# Nanobody variants against a stress-response A/B barrel protein

The target is a stress-response A/B barrel domain-containing protein from Ceratobasidiaceae.

Target sequence: MSDRFVVFVTIVPKTPEQQKDVVQLLHDVRPAWLALPGSLSHDVGTAKDGDELGTVYLTEIYSSPQGLTDFSKIPEHDQMKEKLMPIIQADKLVITQVVTNGEFSK

Starting nanobody, numbered sequentially: QVQLQESGGGLVQPGGSLRLSCAASGFTIIEHMMSWVRQAPGEGREWVSGIPAMMGATDYADSVKGRFTIARDNVKNTLYLLMDSLKSDDTAVYYCAKARKSMITEDLGDFDSWGQGTQVTVSS

All structures and binding outcomes here are computed, not measured.

## Step 1: M55E

Q: In CDR2, M55 rests against target K81 and hydrogen-bonds to it through the backbone. Does M55E improve, impair or maintain predicted binding?

A: It likely maintains it, so the starting design remains the parent. E55 keeps the backbone bond, touches target L68 and hydrogen-bonds to target H77. Repulsion from nearby target E60 may cancel these gains.

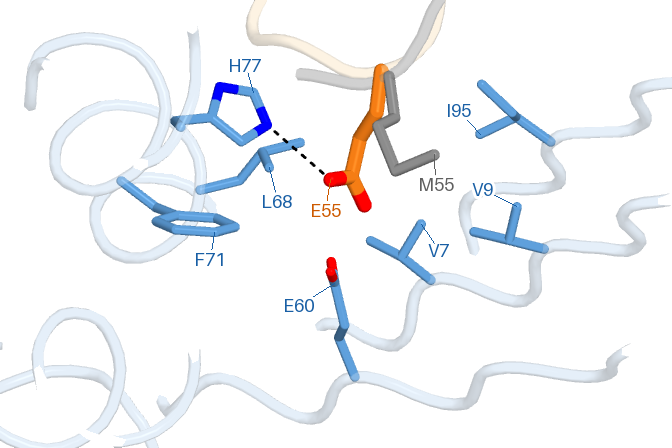
M55E, with the old side chain gray, the new one orange, and target residues including E60, L68 and H77 blue. Each close-up shows one of several predicted models, with close polar atoms joined by dashes; the text counts only contacts that most of the models share.

## Step 2: M55E + S102F + M103S

Q: M55 contacts target K81. In CDR3, S102 grazes target D78 and K81, while M103 lies against D78. Is M55E + S102F + M103S an upgrade?

A: Yes, a predicted upgrade, and it becomes the parent. F102 covers target K81, E82 and M85, S103 hydrogen-bonds to target D78, and E55 sits much as in step 1. Since M55E alone is neutral, the CDR3 pair probably supplies the gain, though neither change is isolated.

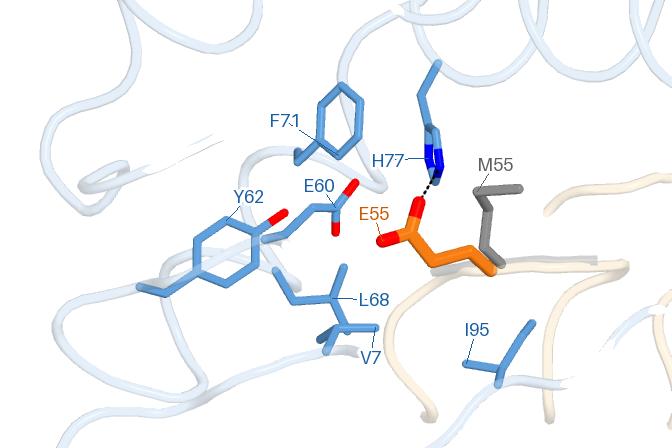
M55E beside target E60, L68, F71 and H77.

## Step 3: E31F

Q: In CDR1, E31 lies against target M85 and A90. What would you expect E31F to do to binding strength, if anything?

A: It is predicted to strengthen it greatly, and the change is kept. F31 retains both contacts and adds target I88. A nonpolar ring probably suits this hydrophobic patch better than a carboxylate, which is costly to remove from water.

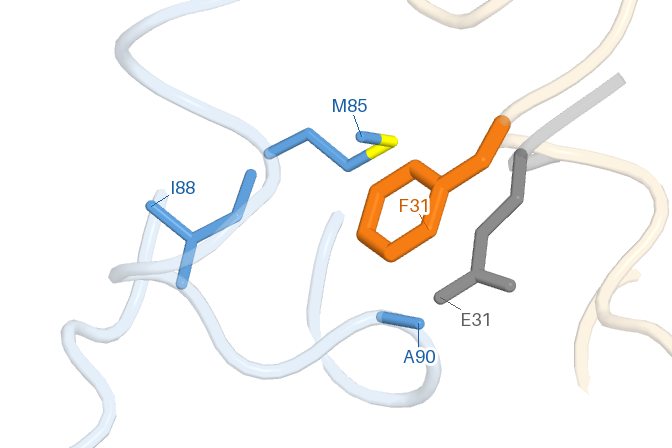
E31F with target M85, I88 and A90.

## Step 4: A57W

Q: In CDR2, A57 touches target L68 and T69, with a backbone hydrogen bond to S72. Would A57W give a stronger or weaker binder?

A: Much weaker, as modelled, so the parent stays. W57 reaches target F5, P65 and Q97 and keeps L68, but loses T69 and S72. The bulky ring may prevent the loop from seating closely.

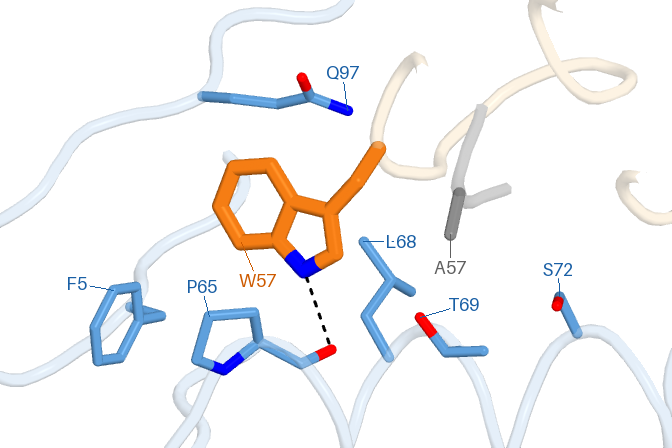
A57W among target F5, P65, L68, T69, S72 and Q97.

## Step 5: I30E + G56W + F102Q

Q: I30 in CDR1 contacts target A90 and L93, G56 in CDR2 skims target L68, S72 and Q97, and F102 covers target D78, K81, E82 and M85. Is I30E + G56W + F102Q expected to increase affinity?

A: No; a large decrease is expected, and the changes are dropped. The complex cannot be modelled reliably, so contacts offer no explanation and no single change can be blamed.

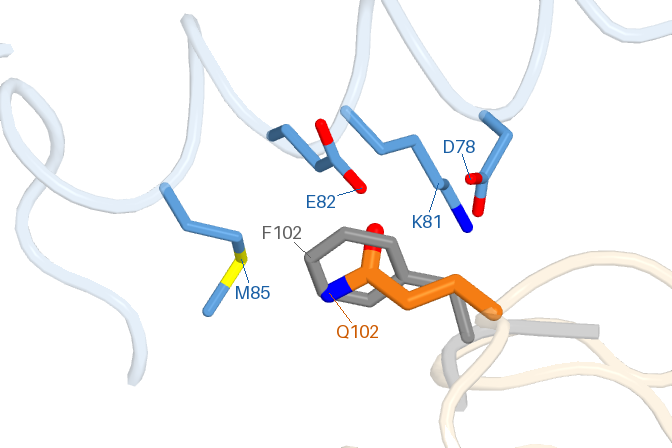
F102Q with target D78, K81, E82 and M85.

## Step 6: P52D

Q: In CDR2, P52 only brushes target K81. How should P52D rank against the parent in predicted binding?

A: Above it, making this the new parent. D52 touches and hydrogen-bonds to target S72. Binder I30 trades target A90 for I95, binder M54 regains target L84 and M85, and binder E55 loses target H77. A short hydrogen-bond acceptor seems to suit this polar spot, and the adjusted packing may also help.

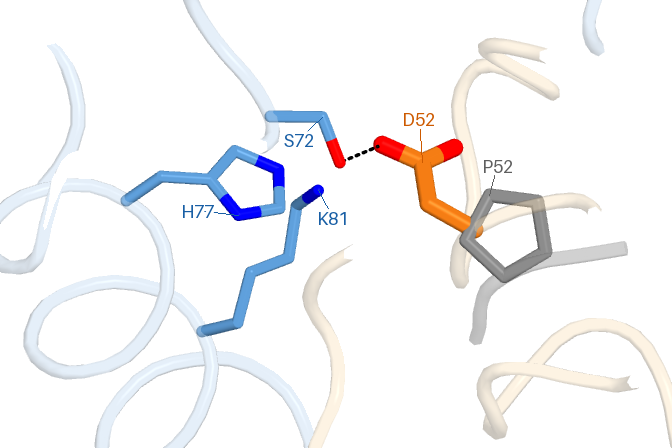
P52D near target S72, H77 and K81.

## Step 7: F31Y

Q: F31 now nestles among target M85, I88, A90 and L93. Estimate whether F31Y improves, impairs or maintains binding.

A: It is predicted to impair it, so F31 stays. Y31 hydrogen-bonds to the backbone of target A90 but packs against that residue alone, and binder I30 loses target L93 and I95. Accommodating the hydroxyl plausibly draws CDR1 off the hydrophobic patch.

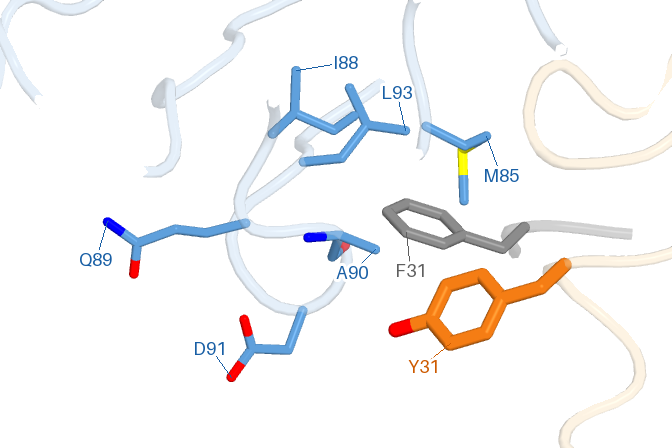
F31Y beside target M85, I88, A90 and L93.

## Step 8: D59N

Q: In CDR2, D59 touches target T69 and forms a salt bridge with target K73. Is D59N an upgrade?

A: No, a predicted downgrade, and it is not kept. N59 makes only glancing contact with target K73. Asparagine is nearly the same size as aspartate, so the missing charge is the likely cause.

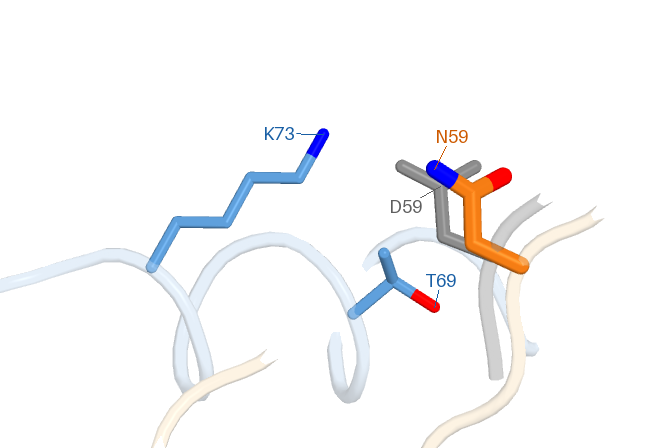
D59N with target T69 and K73.

## Step 9: A57V

Q: In this parent, A57 rests on target L68. What, if anything, should A57V do to binding strength?

A: Weaken it sharply, by prediction, so alanine stays. V57 adds contacts with target T69 and S72, but binder D52 loses its hold on S72 and pairs with target K81. Even modest extra bulk appears to disturb neighboring interactions.

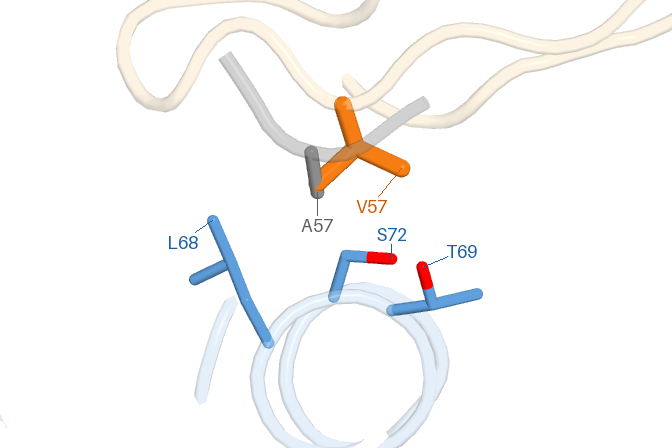
A57V beside target L68, T69 and S72.

## Step 10: F31A + S103L + I104V

Q: F31 covers the patch around target M85. In CDR3, S103 hydrogen-bonds with target S72, H77 and D78, and I104 contacts target S72 and K73. Would you call F31A + S103L + I104V a stronger or weaker binder?

A: Weaker, as computed, and the parent stands. A31 and V104 scarcely reach the target, while L103 replaces hydrogen bonds with packing against target S72, K73, H77 and D78. Any of these losses could contribute.

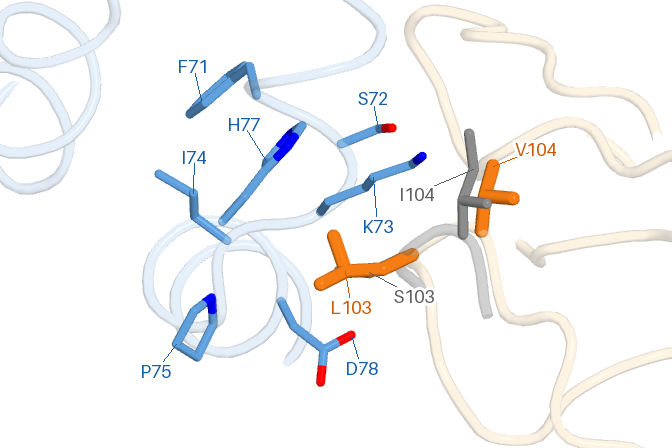
S103L + I104V near target S72, K73, H77 and D78.

## Step 11: F102L + S103G + I104F

Q: F102 lies across target K81, E82 and M85, S103 bonds to target S72, H77 and D78, and I104 meets target S72 and K73. Should F102L + S103G + I104F increase affinity?

A: No; a large decrease is expected, and none is kept. L102 loses target K81, G103 loses the hydrogen bonds, and F104 keeps its packing without the backbone bond to target S72. Together these losses probably outweigh a new salt bridge between binder E106 and target K73.

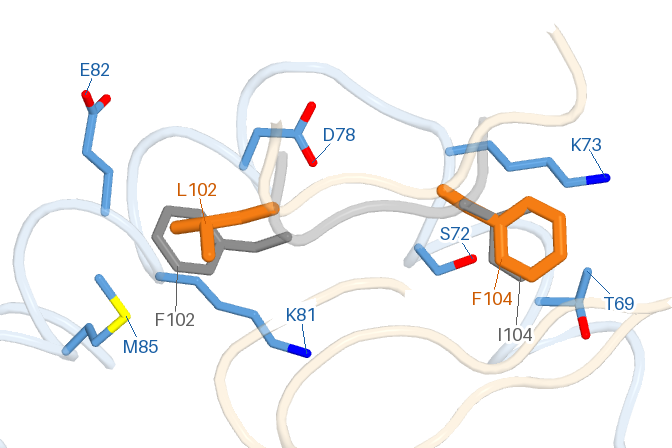
F102L + I104F with target S72, K73, K81, E82 and M85.

## Step 12: F31Q + A53S + G109S

Q: F31 contacts target M85, I88, A90 and L93. A53 in CDR2 makes a backbone hydrogen bond to target K81, and G109 in CDR3 has no lasting contact. Where should F31Q + A53S + G109S rank?

A: About level with the parent in predicted binding, so the parent is retained. Q31 keeps target M85 and A90, S53 adds a hydrogen bond to target K81, and S109 remains unengaged. The added bond may offset lost packing, but the effects cannot be separated.

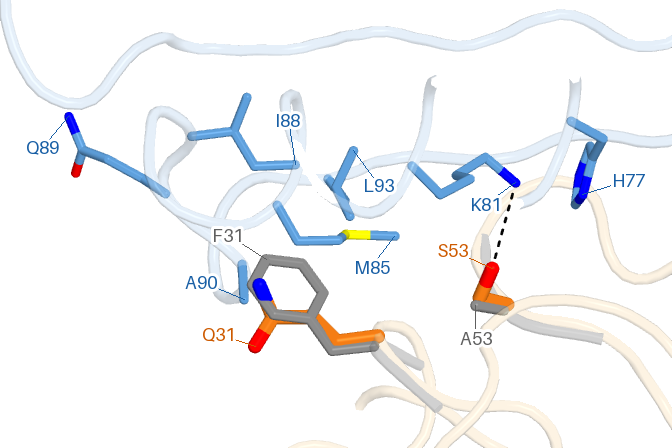
F31Q + A53S beside target K81, M85, I88, A90 and L93.

## Step 13: E55D

Q: E55 now touches target V7 and L68 near E60, with a salt bridge to target K81 and a backbone bond to target Q97. Does E55D improve, impair or maintain binding?

A: It is expected to impair it severely, so E55 stays. D55 keeps both polar links and bonds to target H77 but loses target V7, while CDR1 loses packing on target I88, L93 and I95. Since methionine and glutamate are comparable in step 1, length probably matters more than charge.

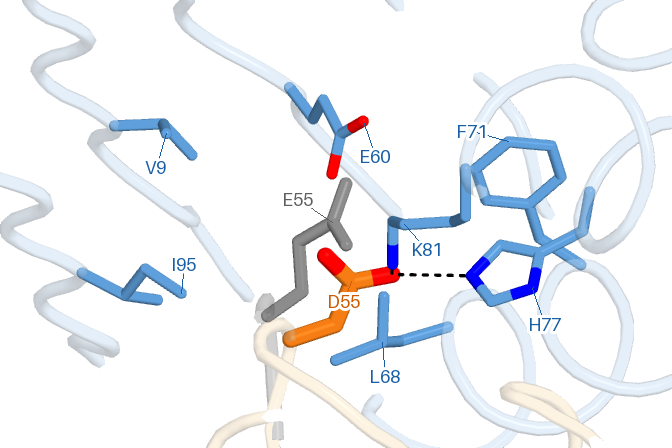
E55D among target E60, L68, H77 and K81.

## Step 14: A53L

Q: A53 holds target K81 through a backbone hydrogen bond. Is A53L an upgrade?

A: No, a large predicted downgrade, and it is discarded. L53 presses against target K81 and M85 without that bond, and binder F102 loses M85. Leucine may intrude on space that CDR3 already uses.

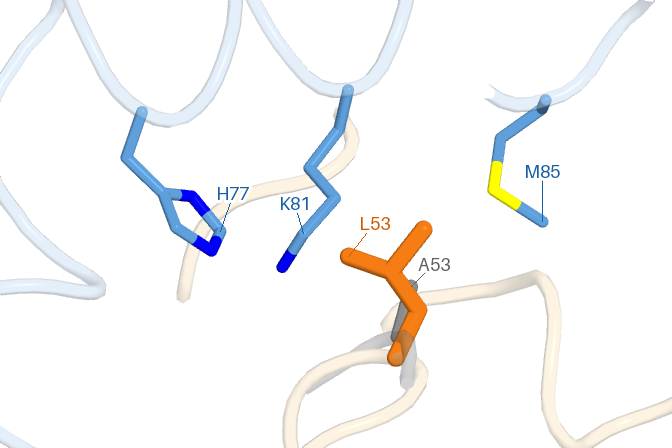
A53L with target H77, K81 and M85.

## Step 15: G56N

Q: G56 makes a backbone hydrogen bond to target Q97. What would you expect G56N to do to binding?

A: The prediction is much weaker binding, so glycine stays. N56 keeps the bond, but binder I30, M54 and E55 lose target I95, L84 and V7, respectively. The loop may need glycine's small size or backbone freedom.

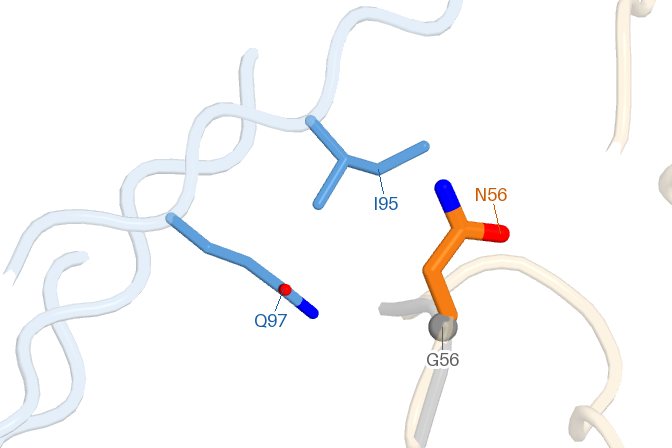
G56N beside target I95 and Q97.

## Step 16: A57W

Q: A57 touches target L68, and unlike in step 4, the parent carries D52. Would A57W now give a stronger or weaker binder?

A: Much weaker again, by prediction, and the parent stands. No dependable bound arrangement emerges, so there are no contacts to interpret. Crowding would fit both the tryptophan and valine results.

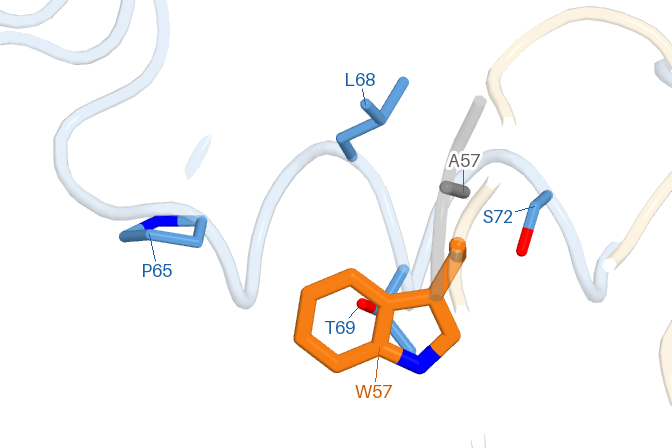
A57W with target P65, L68, T69 and S72.

## What this target wants from a binder

The best design comes from step 6. It carries E31F + P52D + M55E + S102F + M103S and is predicted to bind far better than the start.

Final sequence: QVQLQESGGGLVQPGGSLRLSCAASGFTIIFHMMSWVRQAPGEGREWVSGIDAMEGATDYADSVKGRFTIARDNVKNTLYLLMDSLKSDDTAVYYCAKARKFSITEDLGDFDSWGQGTQVTVSS

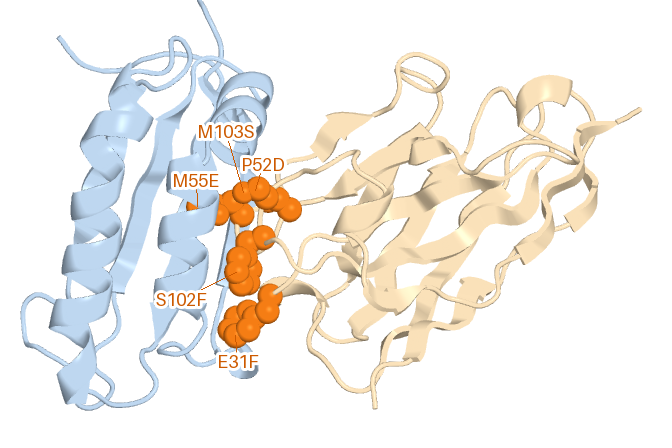
The final complex, with the target pale blue, the binder pale orange and side chains that differ from the start as orange spheres.

The predictions favor nonpolar packing on the target surface formed by L84, M85, I88, A90, L93 and I95, supplied by binder I30, F31 and M54. At position 31, phenylalanine outranks glutamate and tyrosine, although glutamine is tolerated alongside A53S + G109S.

In CDR2, they favor aspartate at 52 facing target S72, aspartate at 59 facing target K73, and a long side chain at 55. Positions 53, 56 and 57 fare best when small. In CDR3, they favor F102, S103 and I104 as a group: two packing residues flanking a small hydrogen-bonding one.

They argue against bulk at 53, 56 or 57, shortening 55, and neutralizing 59. A new contact is a poor guide by itself, because it can come at the cost of its neighbors' contacts.